The binder covered a mostly β-stranded surface of a PqqD family protein from Alphaproteobacteria, where exposed backbone ran beside a patch of leucine, valine, methionine and tyrosine side chains. The binder was a nanobody, numbered here sequentially along the chain rather than by an antibody scheme. All structures and changes in binding were computed, not measured.

Target: MVTIDTVLVRTDHCLVSEIDNELVMMDVQSGHYFTLDAIGNNIWNRLEQPVRVGDLCVILEQAYAAPLDVITADVLRLLDSMAGEGLVKVAA

Starting nanobody: QVQLQESGGGLVQAGGSLRLSCAASGRTFRILFAGWFRQAPGKEREFVAAINGSGSQTNYADSVKGRFTISRDNAKNTVYLQMNSLKPEDTAVYYCAAVVLEEGGGIGIYWGQGTQVTVSS

Structure prediction before any mutation:
Amino acid sequence: MVTIDTVLVRTDHCLVSEIDNELVMMDVQSGHYFTLDAIGNNIWNRLEQPVRVGDLCVILEQAYAAPLDVITADVLRLLDSMAGEGLVKVAA
Amino acid sequence: QVQLQESGGGLVQAGGSLRLSCAASGRTFRILFAGWFRQAPGKEREFVAAINGSGSQTNYADSVKGRFTISRDNAKNTVYLQMNSLKPEDTAVYYCAAVVLEEGGGIGIYWGQGTQVTVSS
Repeated sequence: MVTIDTVLVRTDHCLVSEIDNELVMMDVQSGHYFTLDAIGNNIWNRLEQPVRVGDLCVILEQAYAAPLDVITADVLRLLDSMAGEGLVKVAA
Repeated sequence: QVQLQESGGGLVQAGGSLRLSCAASGRTFRILFAGWFRQAPGKEREFVAAINGSGSQTNYADSVKGRFTISRDNAKNTVYLQMNSLKPEDTAVYYCAAVVLEEGGGIGIYWGQGTQVTVSS
């Protein structure tokens, strides 16, 4: 579903609280909450504006000094999960 | 263990205002989210308003938008619901709920006992 060419942006219907460098996010209608670790928090902040997934992965490679292919696989997995929860959307 | 205590309910004429308070107390905790729900007789509990821990984000049910305002005082661990332009349809028991980070890192969900709001026509 999400690919390196997808342009994503975060949605604005969740409430967010920060614990250290991690996030707890809550859908007010369902009352369900979702957590993001420190890397997920970084990704969430960068999705305030539309961003191409491939470009995001390059930025994260530089920030975390990990192989790009490992970063890309983890980012795609996380972004698919976030899209499934309605936390991100494809930017028009 | 965290306890939530609502106050500020009562009888008010339509068009009037009330301010509900929800005071949280207990061992070391941090409020991650707080909200208000209400339940009228014979109806299911419904969402009214919610606020995140910093107070930077809020959300409201459509039926109360523009009339109700949720806020918080971090120093007092207290969440408020300012209810303006009250209607008879707002008559309900209002419940405070909170999602908290507890000592030891666990997340807990707590509810108050409720406070009655009655709006007369």

In the starting design, the first baseline, CDR1 and CDR2 hydrogen-bonded along the target strand from Cys14 to Glu18, while CDR3 touched target Ile19 and Tyr33.

## Mutant 1: position 51

With p.Ile51Pro in CDR2, predicted binding was far weaker. Binder Ile51 had only grazed target Leu15, yet the mutant could not be placed reliably on the target. Proline removes a backbone NH and restricts the chain, so it may have distorted the support for the neighboring hydrogen-bonding residues.

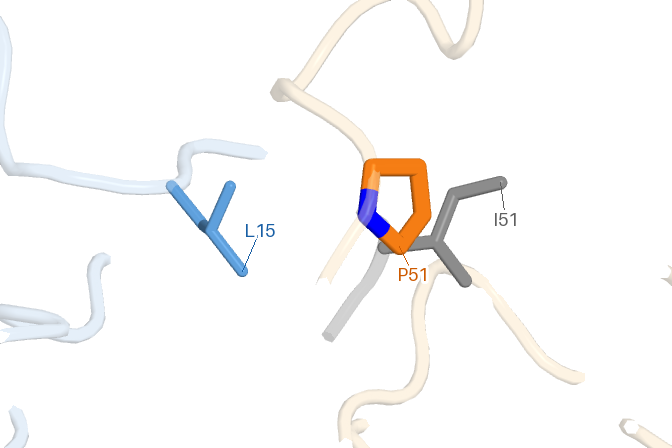
The p.Ile51Pro edit beside target Leu15, with the old side chain gray, the new one orange and target residues blue. The close-ups each come from a single predicted structure, whose polar contacts are dashed; the text counts only contacts that most of the models share.

## Mutant 2: positions 30, 52 and 57

Together, p.Arg30Glu, p.Asn52Asp and p.Gln57Arg lowered predicted affinity. All three original residues had hydrogen-bonded to target backbone: Arg30 to Glu18, Asn52 to Val16, and Gln57 to Cys14 and Val16. No dependable pose emerged afterward. Carboxylates cannot donate hydrogen bonds to backbone carbonyls, which might have mattered, but no edit could be blamed individually.

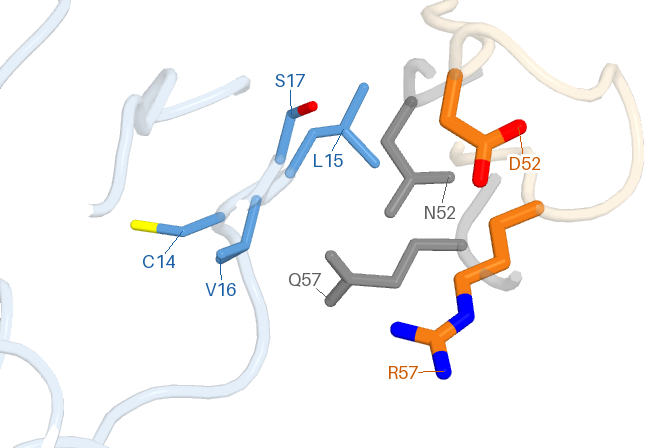
The p.Gln57Arg and p.Asn52Asp edits along target Cys14 to Ser17.

## Mutant 3: position 33

The CDR1 edit p.Phe33Arg was computed to be highly unfavorable. Binder Phe33 had sat centrally, against target Leu15 to Ser17 and Val24 to Met26. With arginine, the binding mode became uncertain, probably because this largely nonpolar patch could not accommodate a buried charge.

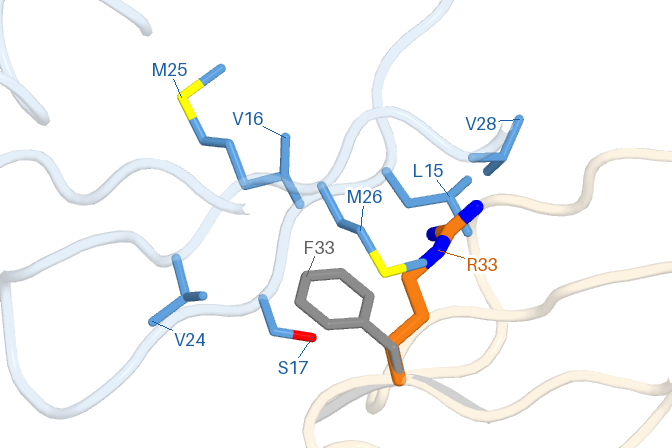
The p.Phe33Arg mutant laid onto the baseline pose, near target Leu15, Val24 and Met26.

## Mutant 4: position 101

Predicted affinity was about the same after p.Leu101Met in CDR3, and the edit was not kept. Methionine lay against target Ile19 as leucine had, a reasonable exchange of hydrophobic side chains. Binder Arg30 lost its hydrogen bond to target Glu18 at no evident net cost.

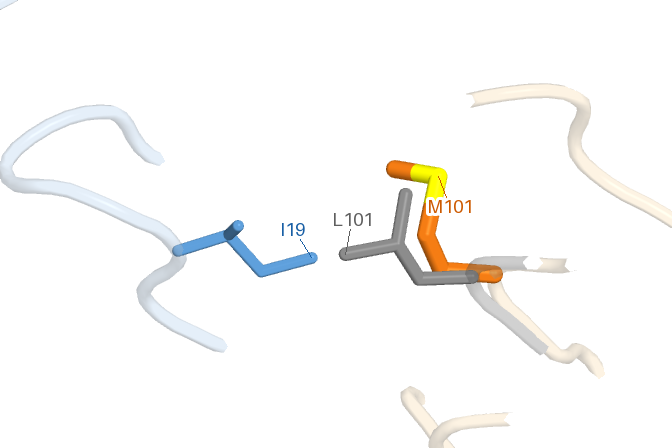
The p.Leu101Met edit next to target Ile19.

## Mutant 5: position 101 again

The edit p.Leu101Ile left predicted binding essentially unchanged, so the baseline stayed. Isoleucine also rested on target Ile19, suggesting that this contact accepted several hydrophobic shapes.

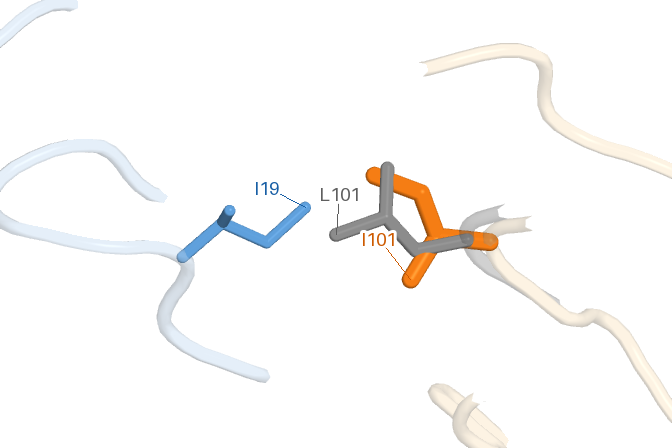
The p.Leu101Ile edit next to target Ile19.

## Mutant 6: positions 30, 50 and 107

Combining p.Arg30His, p.Ala50Phe and p.Ile107Tyr gave weaker predicted binding. Binder residue 30 traded its hydrogen bond to target Glu18 for contact with Ile19, and residue 50 shifted from target Val28 to Leu15 and Met26. Binder Tyr107 kept target Tyr33 and added Val24, while binder Val99 also reached that tyrosine. The added packing did not explain the result, though the larger rings may have crowded the interface.

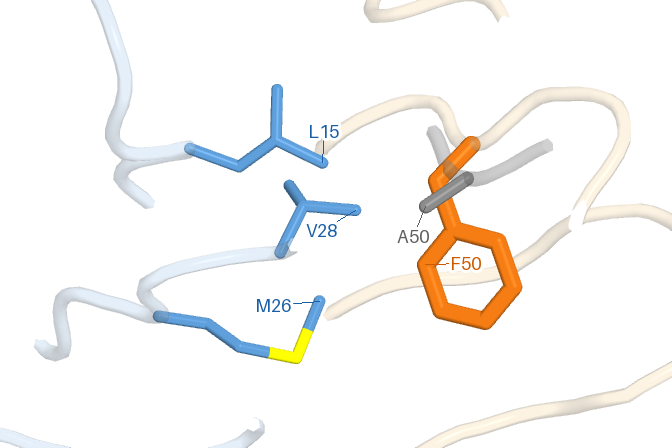
The p.Ala50Phe edit among target Leu15, Met26 and Val28.

## Mutant 7: positions 33, 52 and 57

For p.Phe33Met, p.Asn52Leu and p.Gln57Val, predicted affinity was lower. Binder Met33 retained phenylalanine's partners, but Leu52 and Val57 simply leaned on target Leu15, their side chains unable to hydrogen-bond to the strand. Binder Arg30 and Leu32 lost their hydrogen bonds too. These losses plausibly outweighed new contacts from binder Phe37 to target Gly31 and binder Ile109 to target Tyr33.

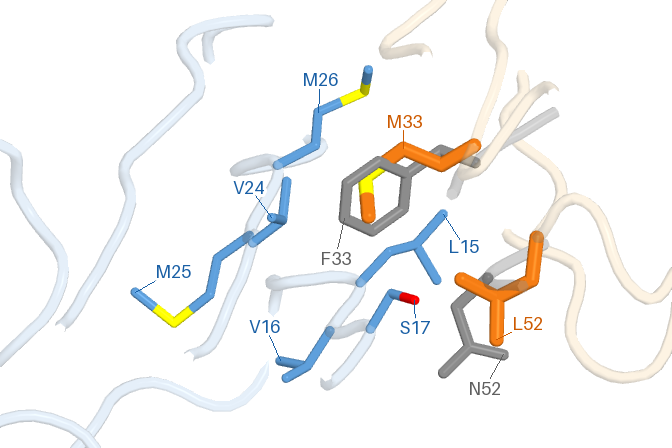
The p.Phe33Met and p.Asn52Leu edits near target Leu15, Val16 and Met26.

## Mutant 8: positions 33, 53 and 101

The set p.Phe33Ile, p.Gly53Glu and p.Leu101Tyr raised predicted affinity and became the baseline. Binder Ile33 covered target Val16 and Val24 to Met26, giving up Leu15 and Ser17. Binder Glu53 preserved the backbone hydrogen bond to target Ser17, and Tyr101 stayed on target Ile19.

Elsewhere, binder Ala50 and Asn59 picked up target Leu15, and Phe37 met target Gly31. Binder Arg30 lost its bond to target Glu18, and Leu32 its packing against target Ser17. A smaller hydrophobic residue at 33 may have let the nanobody settle differently, but the three edits shared the credit.

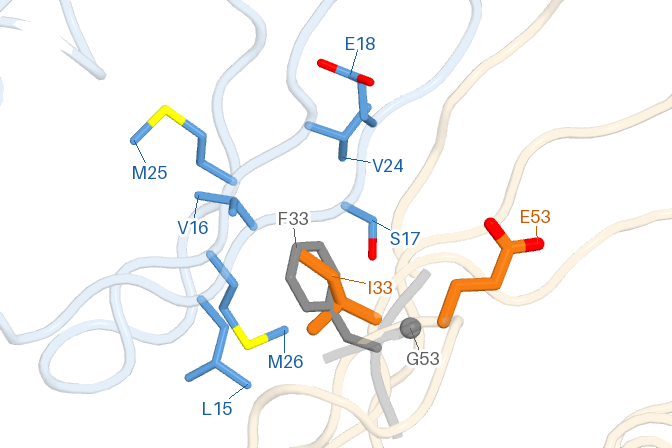
The p.Phe33Ile and p.Gly53Glu edits with target Val16, Ser17 and Val24 to Met26.

## Mutant 9: position 33

After p.Ile33Val, predicted binding was much weaker. Binder Ile33 had bridged target Val16 and Val24 to Met26, whereas the valine mutant had no trustworthy pose. Valine is just one carbon smaller, so reach apparently mattered here as well as hydrophobicity.

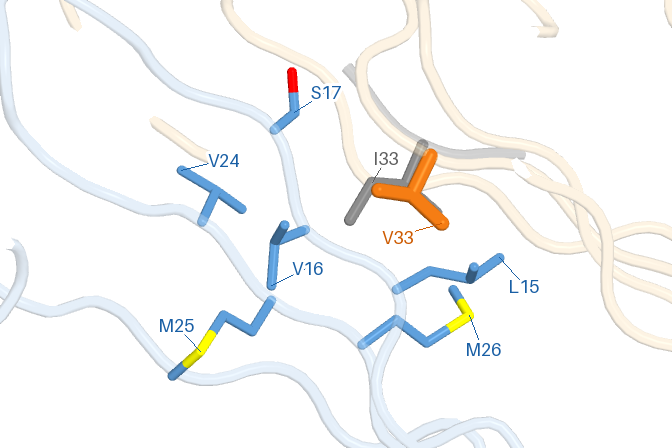
The p.Ile33Val edit facing target Val16 and Val24 to Met26.

## Mutant 10: positions 32, 101 and 108

The edits p.Leu32Ala, p.Tyr101Ile and p.Gly108Asn were computed to be roughly neutral and were not adopted. Binder Ala32 kept the backbone hydrogen bond to target Ser17 and the contact with Val24. Binder Ile101 still met target Ile19, and residue 108 still only skimmed target Tyr33. Binder Asn52 replaced Ala50 against target Leu15, and Ile33 lost target Val16. Tyrosine at 101 therefore seemed dispensable, at least in this combination.

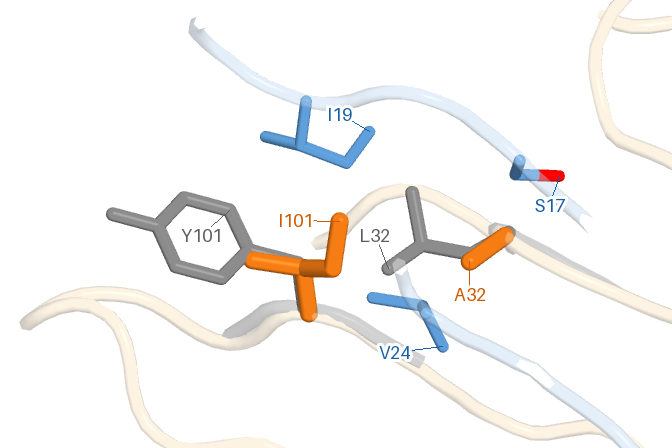
The p.Leu32Ala and p.Tyr101Ile edits near target Ser17, Ile19 and Val24.

## Mutant 11: position 50

Introducing p.Ala50Pro lowered predicted affinity. Proline kept alanine's contact with target Leu15 and added Val28, while binder Asn59 came away from Leu15. That exchange hardly accounted for the drop, and proline's poor fit in a strand backbone was a possible cause.

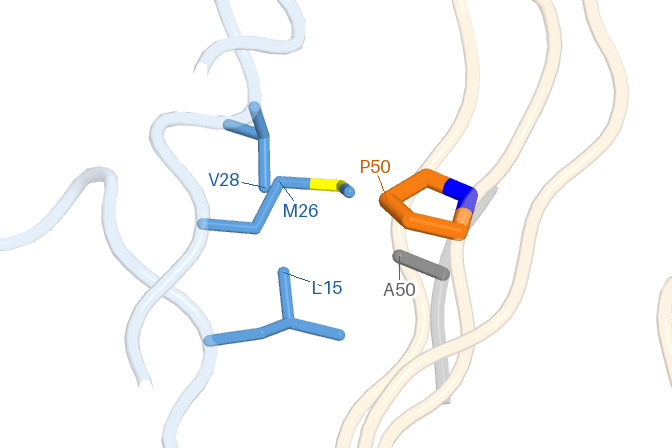
The p.Ala50Pro edit beside target Leu15, Met26 and Val28.

## Mutant 12: position 109

With p.Ile109Met in CDR3, predicted binding was stronger, and the edit joined the baseline. Both side chains lay against target Tyr33, and no other contacts changed. Methionine is flexible and its sulfur interacts well with aromatic rings, so it may have fitted the same partner more closely.

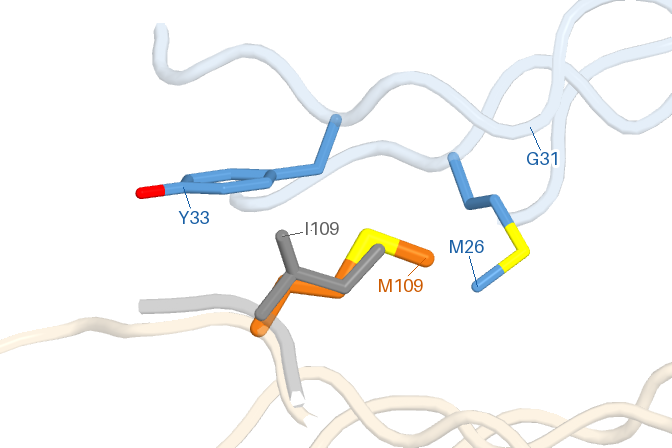
The p.Ile109Met edit with target Met26, Gly31 and Tyr33.

## Mutant 13: positions 101, 107 and 108

Making p.Tyr101Ser, p.Ile107Leu and p.Gly108Pro together was computed to be very unfavorable. Binder Ser101 scarcely reached target Ile19. Binder Leu107 held the backbone hydrogen bond to target Tyr33 but moved its packing from there to Thr35, and residue 108 remained peripheral. Binder Ile33 lost target Val16, and Asn52 replaced Ala50 and Asn59 on target Leu15. Reduced hydrophobic cover and a stiffened loop could both have contributed.

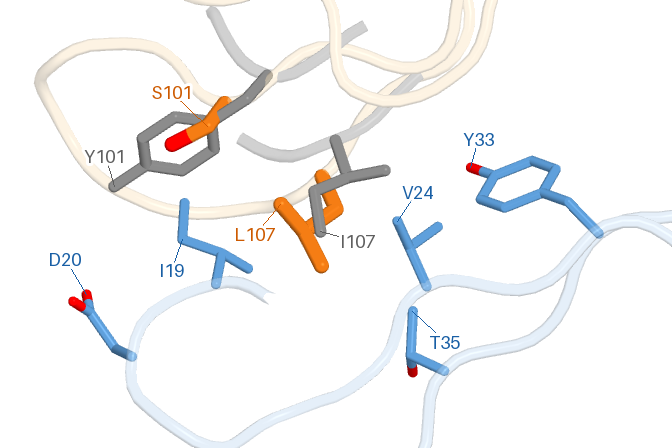
The p.Ile107Leu and p.Tyr101Ser edits near target Ile19, Tyr33 and Thr35.

## Mutant 14: positions 33, 52 and 59

With p.Ile33Thr, p.Asn52Asp and p.Asn59Gly, predicted affinity was far lower. Binder Thr33 touched only target Leu15 and Met26, Asp52 lost the hydrogen bond to target Val16, and Gly59 gave up target Leu15 and Val28. Although binder Ile107 gained target Val24, hydrogen bonds from binder Leu32 and Glu53 to target Ser17 and from Gln57 to target Cys14 disappeared. The central packing and the polar edge seemed to have loosened together.

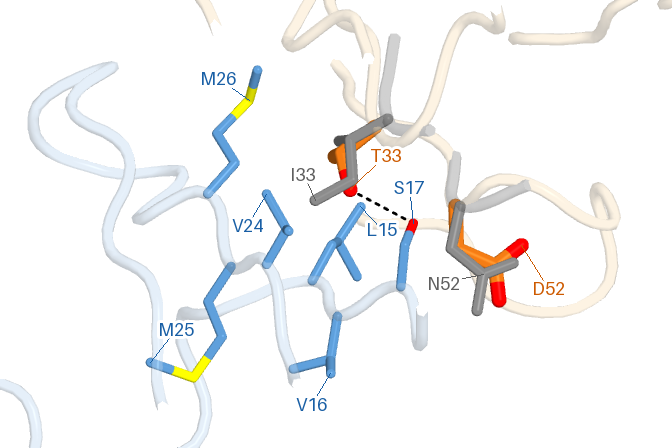
The p.Ile33Thr and p.Asn52Asp edits by target Leu15, Val16 and Met26.

## Mutant 15: position 32

On its own, p.Leu32Thr weakened predicted binding. Threonine kept target Val24 and added Ile19, but the backbone hydrogen bond to target Ser17 was gone. Since alanine had preserved that bond in mutant 10, threonine's β-branching or polarity was a likelier cause than its smaller size.

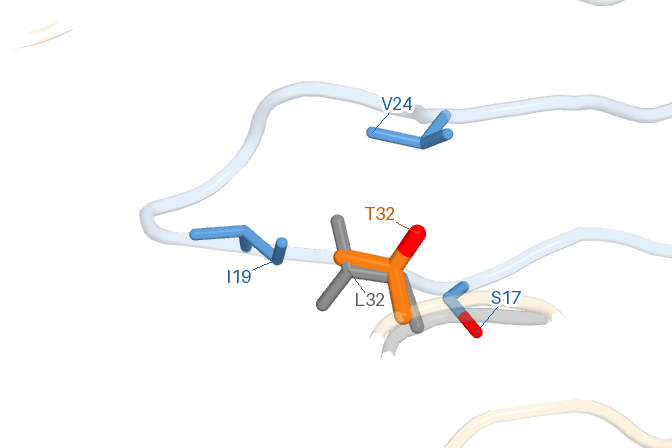
The p.Leu32Thr edit among target Ser17, Ile19 and Val24.

## Mutant 16: positions 32, 101 and 107

The combination of p.Leu32His, p.Tyr101Asp and p.Ile107Phe gave much lower predicted affinity. Binder His32 bonded to target Ser17 through its side chain instead of its backbone and reached Ile19, which binder Asp101 nearly abandoned. Binder Phe107 added target Val24 and Thr35. Among other shifts, binder Asn52 lost its hydrogen bond to target Val16, and Ile33 lost target Val24. A charge beside nonpolar target Ile19 was one suspect, though it was never tested alone.

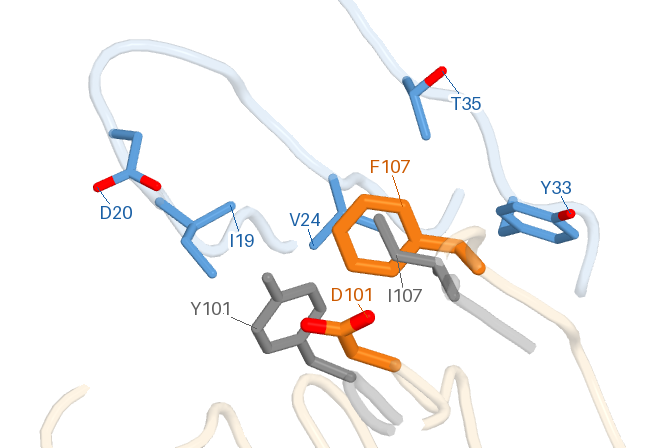
The p.Ile107Phe and p.Tyr101Asp edits with target Ile19, Val24, Tyr33 and Thr35.

## Mutant 17: positions 33, 58 and 99

Taken together, p.Ile33Val, p.Thr58Ser and p.Val99Ile were computed to be unfavorable. Binder Val33 touched target Leu15 and Met26 but lost Val16, Val24 and Met25, while residue 58 still only brushed target Leu15. Binder Ile99 extended from target Tyr33 to Val24 and Met26, and Ile107 also reached target Val24. This packing may have partly compensated for the short valine, although the baseline had also changed since mutant 9.

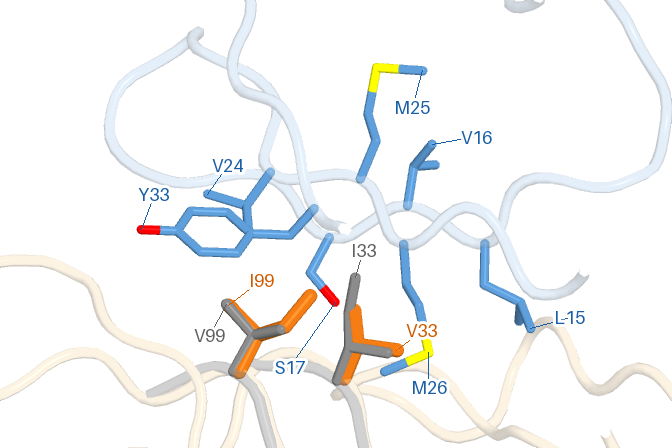
The p.Ile33Val and p.Val99Ile edits near target Leu15, Val24, Met26 and Tyr33.

## Mutant 18: positions 32, 33 and 109

After p.Leu32Ser, p.Ile33Val and p.Met109Asn, predicted binding was far weaker. The original side chains had covered target Val24, the central patch and Tyr33, respectively, and their replacements yielded no reliable pose. Valine at 33 had been very costly alone, so the share of the two polar edits remained unclear.

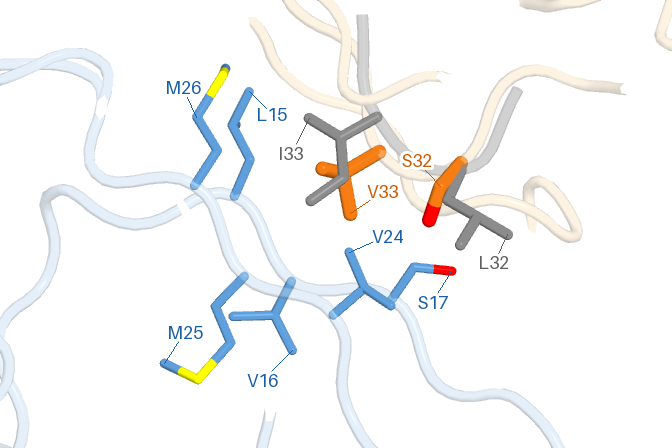
The p.Ile33Val and p.Leu32Ser edits beside target Val16, Ser17 and Val24 to Met26.

## What the predictions favored

The best design was mutant 12, carrying p.Phe33Ile, p.Gly53Glu, p.Leu101Tyr and p.Ile109Met. Its predicted affinity was far higher than the starting nanobody's, and its interface was modelled with moderate confidence.

Final nanobody: QVQLQESGGGLVQAGGSLRLSCAASGRTFRILIAGWFRQAPGKEREFVAAINESGSQTNYADSVKGRFTISRDNAKNTVYLQMNSLKPEDTAVYYCAAVVYEEGGGIGMYWGQGTQVTVSS

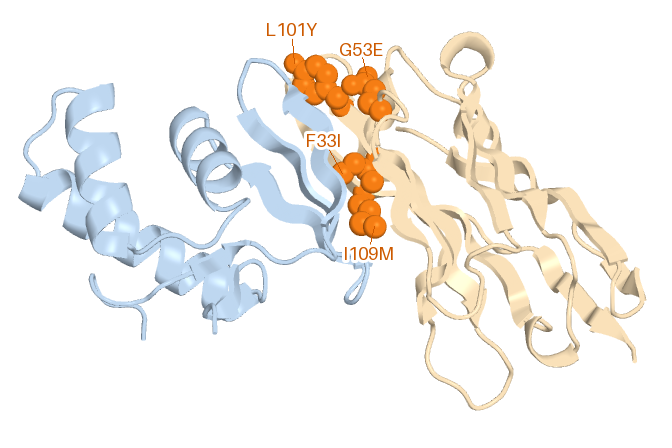
The whole complex, with the target pale blue, the binder pale orange and side chains that differ from the start as orange spheres.

The predictions favored a hydrophobic center edged by hydrogen bonds. Binder position 33 needed a nonpolar side chain long enough to span target Val16 and Val24 to Met26, with isoleucine in the best design. Along target Cys14 to Ser17, the preferred arrangement used amide side chains at binder 52 and 57 and backbone hydrogen bonds from 32 and 53. Binder Phe47, Ala50 and Asn59 covered the area around target Leu15 and Val28. In CDR3, position 101 accepted various sizeable hydrophobic or aromatic residues against target Ile19, while Val99, Ile107 and preferably methionine at 109 surrounded target Tyr33.

Single edits argued against proline at binder 50 or 51, arginine or valine at 33, and threonine at 32. Less directly, combined edits argued against replacing the CDR2 amides, putting small polar residues at 101, or adding rings at 50 and 107. Extra contacts often failed to raise predicted affinity when hydrogen bonds to the target strand were lost.